Predicted effects of sequence changes in a minibinder against a Sphingomonas PqqD family protein

The target is a PqqD family peptide modification chaperone from an unclassified Sphingomonas.

Target sequence: MVLGPDSCISRNGDILHSAIGDETVMMSVAAGEFYDLDPVAGRIWQLLEVPGTVAQLRDRLCAEFEVDPATCEADVLLFLGELQALDLVRVVAS

Starting binder sequence: SSEEKLKKFFIKYLEAQGFGNPEEAFKEFMEQKKEAKEKGKKGVIEIEDEGKKIIIIFIYIPINFS

Backbone model:
């Protein structure tokens, strides 16, 4: 439940998703809900095509965006916590 | 393409839920998405049709990375 920098994150493979414009739309058939990710959140989702740790995601985002690592890590942790609560991602063994 | 697949699934899902005009509901979904982006709105938006609801959950990164 509590995520940290070493948590390895994997997509829930049952979630449908597509890029529409500069955002990502996702759907959970099980929950009957639609989700809309802004461009940065959508990039994180794209990077999770392959499971990765929070630290790895932070490092990739810092290379692509102008953001300090501590702020980036905090935002990634909050975002992934939200996705985990919605069952859009899962923590896997690393 | 995954965009065409998602639109078809969205329409099919709404039809199964009894929406009377699922293509119009999809257009409204896209309009709400655009409006929320322009206003910086986040959270939950509900679209209703004949007592049925579509729930849109916006997930934003609170700090602009770019």

All structures and binding outcomes described here are computed, and none has been measured.

The first variant, F65N, replaces a binder loop phenylalanine that rests against target Val40, Leu61, Phe65, Val67, Cys72 and Asp75. Benchmarked against the starting design, it ranks about equally for predicted binding and is not kept. Asn65 makes no lasting contact, while binder Ile63 reaches target Val40. The aromatic ring appears dispensable, perhaps because its neighbour compensates.

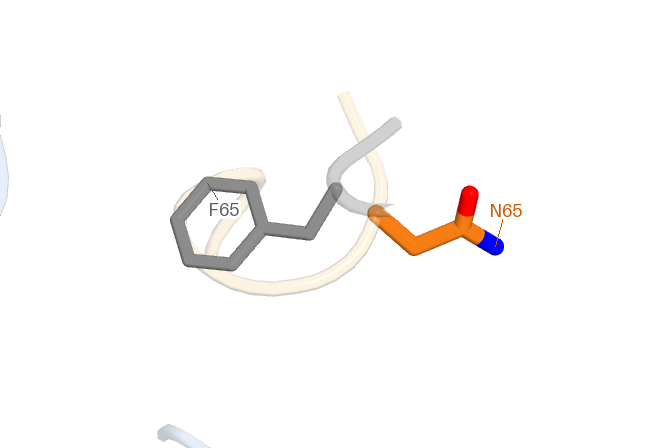
Close-up of F65N, with the old side chain gray, the new one orange and no target residue (blue in the close-ups) near enough to be drawn. Each close-up shows one of several predicted models, with close polar atoms joined by dashes; a bond that most other predictions lack is treated as absent in the text.

K33R changes a lysine in the binder's second helix that forms a salt bridge with target Glu23 and lies against Asp36. The predicted outcome is a gain in binding, and the variant becomes the incumbent. Arg33 bridges to both acids, probably because its broad guanidinium group can serve neighbouring carboxylates at once.

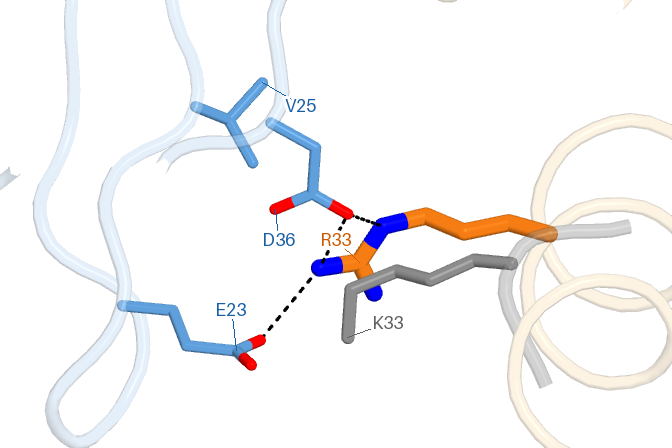
K33R with target Glu23, Val25 and Asp36.

I61L+S66A alters two binder loop residues. Ile61 hydrogen-bonds through its backbone to target Asp38 and contacts Val40, Ala41, Asp75 and Phe79, while Ser66 only grazes target Phe65 and Glu66. The variant's modelled affinity decreases, and it is dropped. Leu61 retains only Phe79, and Ala66 makes no lasting contact. The lost backbone bond and packing may contribute, but the changes are not separated.

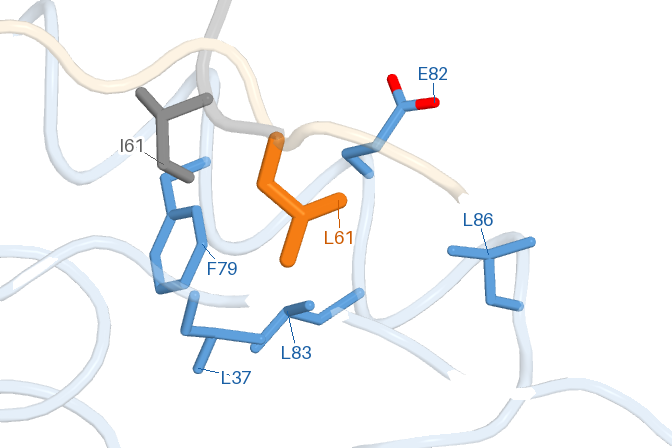
I61L with target Leu37, Phe79, Glu82, Leu83 and Leu86.

F9I+I61A changes the same Ile61 together with Phe9, which extends from the binder's first helix across target Leu16, His17, Val25, Met26, Met27 and Phe34. Against the incumbent, the variant ranks lower for predicted binding and is discarded. Ile9 only skims the surface, and Ala61 keeps the Asp38 bond but loses Asp75 and Phe79. Reduced nonpolar burial at either site could be responsible.

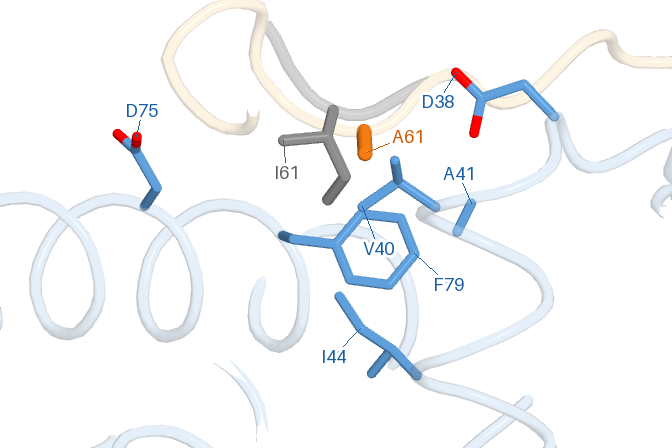
I61A with target Asp38, Val40, Ala41, Ile44, Asp75 and Phe79.

In S2K+I59V, binder Ser2 originally touches target Ile20 and hydrogen-bonds to the Gly21 backbone. Ile59, on the binder's second strand, makes backbone bonds with target Asp36 and Asp38 and contacts Tyr35, Leu37, Phe79 and Glu82. The computed outcome is a loss of binding, so the incumbent stays. Lys2 lacks the hydrogen bond, and Val59 holds only Tyr35 and the Asp36 bond. Valine may be too short to fill this site.

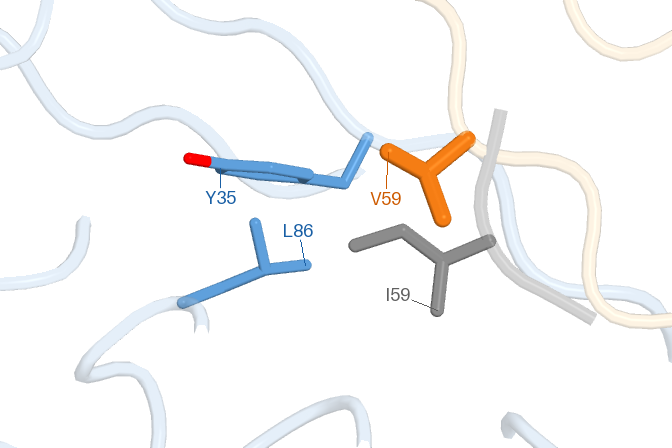
I59V with target Tyr35 and Leu86.

K5A+K37N replaces binder Lys5, which brushes target Ser18 and Ala19, and Lys37, which forms salt bridges with target Glu23 and Asp36. Predicted affinity decreases sharply, and neither change is retained. Ala5 has no persistent partner, and Asn37 offers only a hydrogen bond to Glu23. Removing positive charge beside these acids is a plausible cause, although the Lys5 change may contribute.

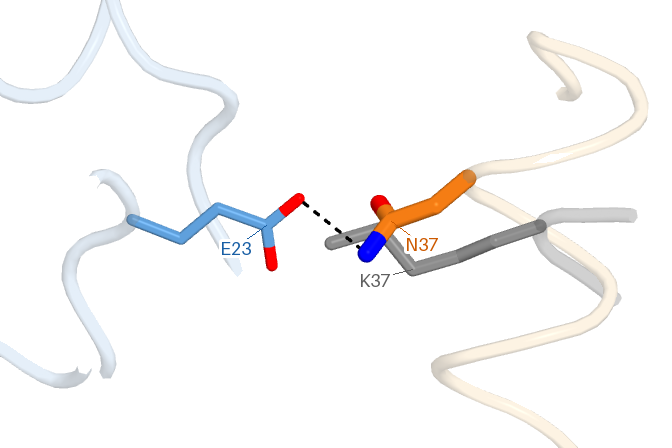
K37N with target Glu23.

I59L+F65Y revisits binder Ile59, beside target Leu37 and Phe79, and binder Phe65, in the patch around target Val40. The variant ranks below the incumbent for predicted binding and is set aside. Leu59 keeps its backbone bonds but trades Phe79 for Leu86, and Tyr65 retains only target Val40 and Phe65. Since F65N was tolerated, position 59 is the likelier cause, though this is unproven.

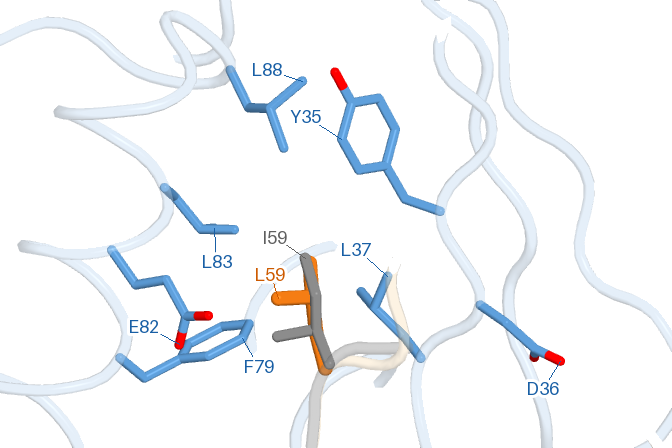
I59L with target Tyr35, Asp36, Leu37, Phe79, Glu82, Leu83 and Leu88.

I56V shortens a binder strand residue that has only glancing contact with target Phe34. The modelled outcome is a loss of binding, and Ile56 stays. Val56 actually sits more closely against Phe34, so the local contacts do not explain the result. Elsewhere, binder Leu6, Phe9 and Lys37 lose some contacts, which may reflect a small change in how the strand supports the helices.

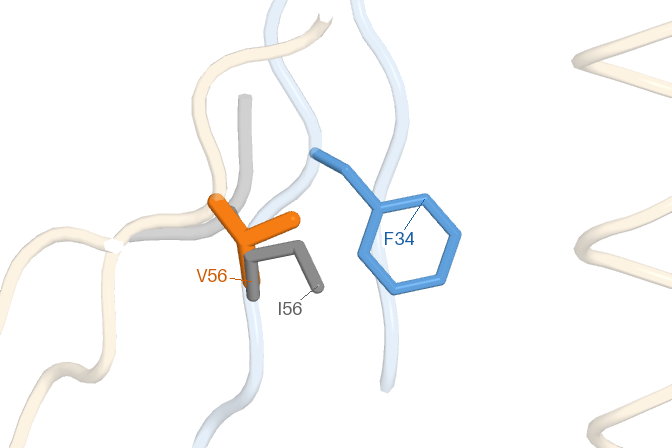
I56V with target Phe34.

F9A+F65M removes the binder rings that cover the target's strand surface around Met27 and its patch around Val40, respectively. Expected affinity decreases, and the variant is rejected. Ala9 scarcely reaches target Leu16 and Met27, Met65 retains Val40, Val67 and Cys72, and the binder shifts position. Given the earlier tolerance at position 65, losing the broad cover of Phe9 is the more probable reason.

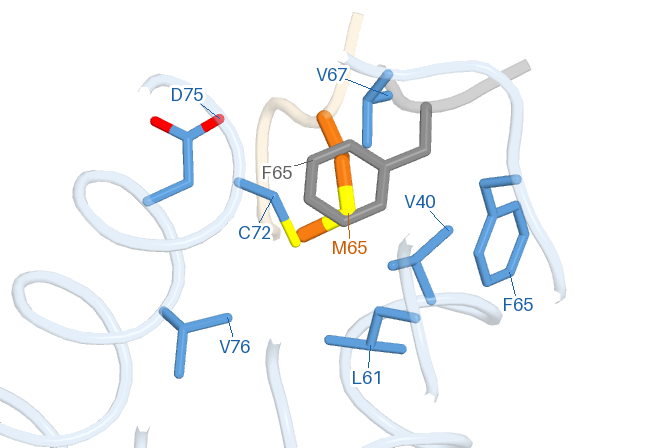
F65M with target Val40, Leu61, Phe65, Val67, Cys72, Asp75 and Val76.

Y13F+S66Q changes Tyr13, which lies against target Met27, Gly32 and Phe34 from the binder's first helix, and the lightly engaged Ser66. The variant ranks far higher for predicted binding and becomes the incumbent. Phe13 adds target Glu33, and Gln66 forms a backbone bond with target Glu66. Binder Lys5 now bonds to the target's Ala19 backbone, and Lys12 reaches Met27. Shedding the hydroxyl may let the helix settle onto this largely nonpolar surface, but neither change is tested alone.

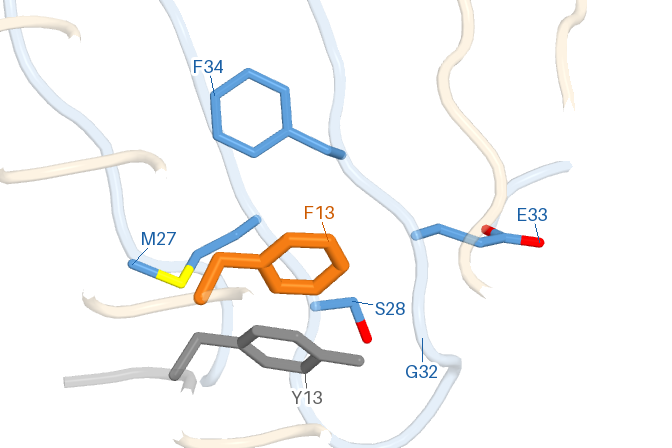
Y13F with target Met27, Ser28, Gly32, Glu33 and Phe34.

F65I+Q66N alters the binder's tail, where Phe65 occupies the patch around target Val40 and Gln66 bonds to the target's Glu66 backbone. The predicted outcome is no real change in binding, and the incumbent stands. Ile65 keeps only target Val40 and Phe65, and Asn66 merely brushes Glu66. The tail's contacts thus seem to add little, which points tentatively to Y13F as the source of the preceding gain.

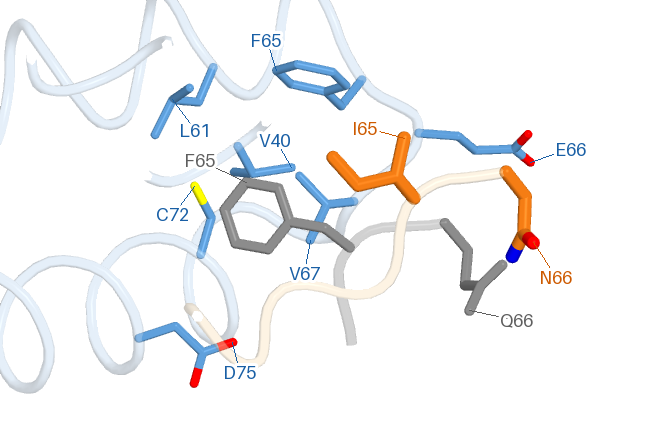
F65I+Q66N with target Val40, Leu61, Phe65, Glu66, Val67, Cys72 and Asp75.

K5I+I54E replaces binder Lys5, which bonds to target Ala19 and rests on Ile20, and the binder strand residue Ile54, which grazes target Gly32. Computed affinity falls steeply, and the variant is dropped. Ile5 keeps Ile20 without the hydrogen bond, Glu54 finds no stable partner, and the first helix loses other contacts. Either the missing lysine or a new acid facing an acidic target could be responsible.

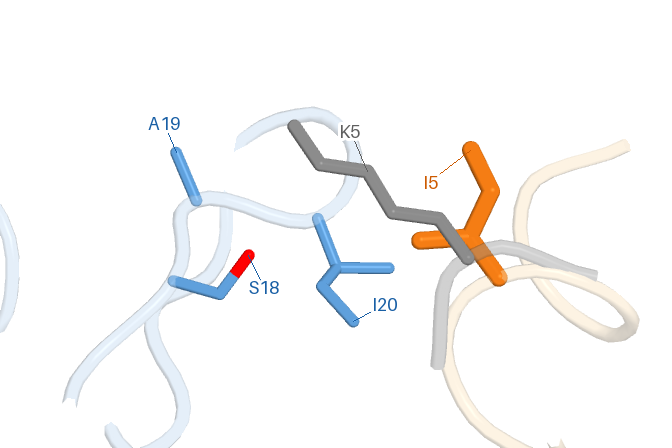
K5I with target Ser18, Ala19 and Ile20.

K5T+F29K changes Lys5 again, along with Phe29, which contacts target Phe34 from the binder's second helix. The variant ranks far below the incumbent for predicted binding and is not adopted. Thr5 only brushes target Ser18. Lys29 gains a salt bridge with target Asp36, but both it and binder Phe9 lose Phe34. The new ion pair apparently cannot offset the lost aromatic packing and Lys5 contacts.

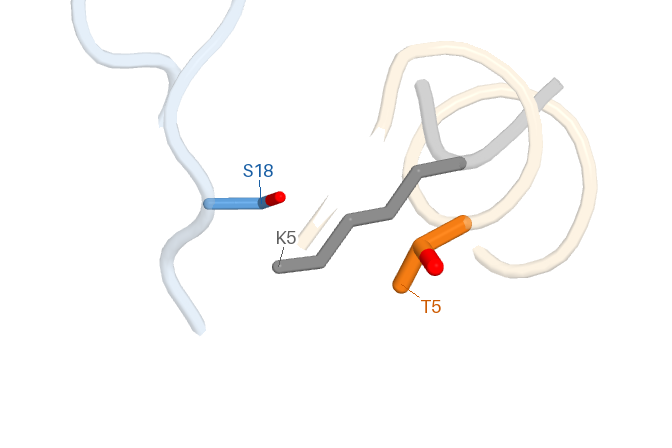
K5T with target Ser18.

F9P+F29H replaces two binder rings that meet target Phe34, with Phe9 also spanning Leu16 to Ser18 and Val25 to Met27. The predicted outcome is a large loss of binding, and the incumbent remains. The complex cannot be modelled reliably, so no new contacts can be assigned. Proline probably disrupts the first helix, and histidine is a more polar partner for Phe34.

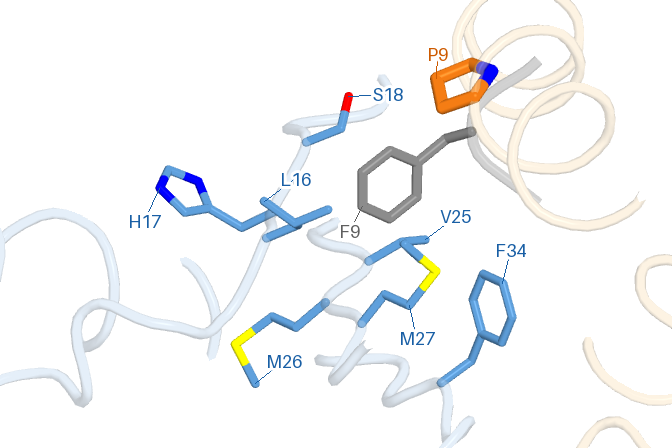
F9P with target Leu16, His17, Ser18, Val25, Met26, Met27 and Phe34.

I55T changes a binder strand residue whose backbone pairs with target Gly32 and Phe34. Modelled affinity is maintained, and the change is not carried forward. Thr55 preserves the same bonds, presumably because they depend on the main chain and threonine, also beta-branched, suits a strand.

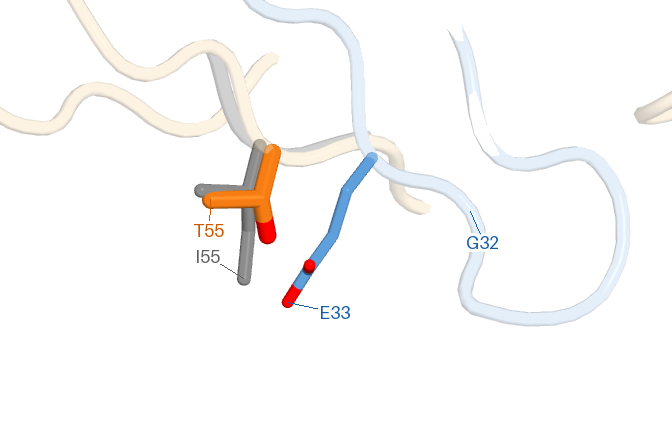
I55T with target Gly32 and Glu33.

In I59F+I61E, the side chain of binder Ile59 originally contacts target Tyr35, Leu37 and Phe79, and that of Ile61 contacts target Val40, Ala41, Ile44 and Phe79. The variant ranks higher for predicted binding and becomes the incumbent. Phe59 gives up Tyr35 but extends to Glu82, Leu83 and Leu86. Glu61 keeps only the backbone bond to Asp38, while binder Pro62 and Ile63 take up target Phe79 and Val40. The larger ring may fill the groove well enough to make packing from position 61 unnecessary, though the pairing leaves credit uncertain.

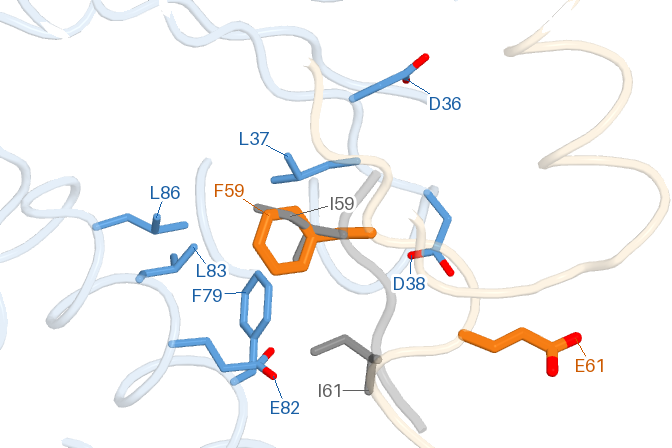
I59F+I61E with target Asp36, Leu37, Asp38, Phe79, Glu82, Leu83 and Leu86.

P62G removes the binder loop proline that leans on target Phe79. The computed outcome is no real change in binding, and Pro62 stays. Gly62 makes no lasting contact, while binder Phe59 picks up target Tyr35. The proline's contact and rigidity appear to matter little here.

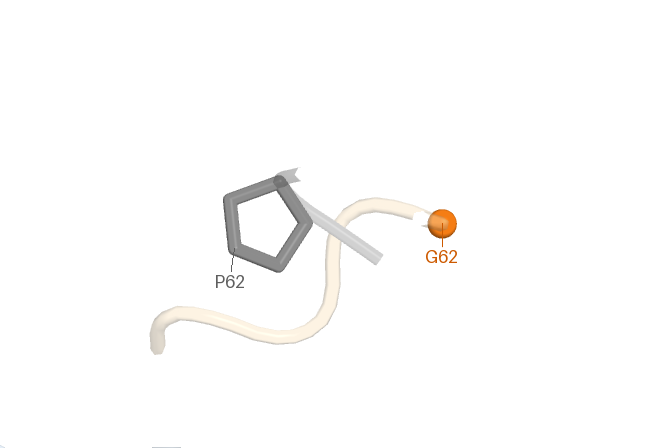
Close-up of P62G, with no target residue near enough to be drawn.

The best design carries Y13F+K33R+I59F+I61E+S66Q. It ranks far above the start for predicted binding, and its interface is modelled with confidence.

Final binder sequence: SSEEKLKKFFIKFLEAQGFGNPEEAFKEFMEQRKEAKEKGKKGVIEIEDEGKKIIIIFFYEPINFQ

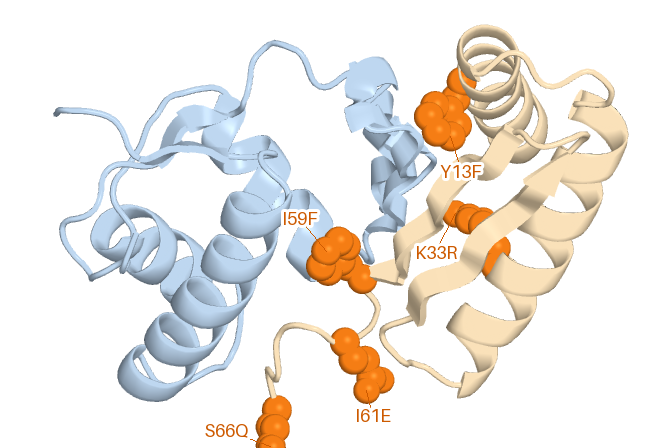
The final complex, with the target pale blue, the binder pale orange and side chains that differ from the start as orange spheres.

The predictions favor a binder whose strand pairs through positions 55, 57 and 59 with the target backbone from Gly32 to Asp38, with the backbone of position 61 also bonding to Asp38. They favor phenylalanine at binder positions 9, 13 and 29, over the surface around target Met27 and Phe34, and at 59, in the groove of target Leu37, Phe79, Leu83 and Leu86. Positive side chains at 33 and 37 complement target Glu23 and Asp36, with arginine preferred at 33, and Lys5 appears worth keeping beside target Ala19 and Ile20. Most of these preferences rest on paired changes, and only those for Arg33 and Ile56 are isolated.

Binder positions 55, 62, 65 and 66 tolerate some substitution. The predictions argue against smaller or helix-breaking residues at 9, polar residues at 29, loss of the lysines at 5 and 37, valine at 56, valine or leucine at 59, and possibly an acid at 54.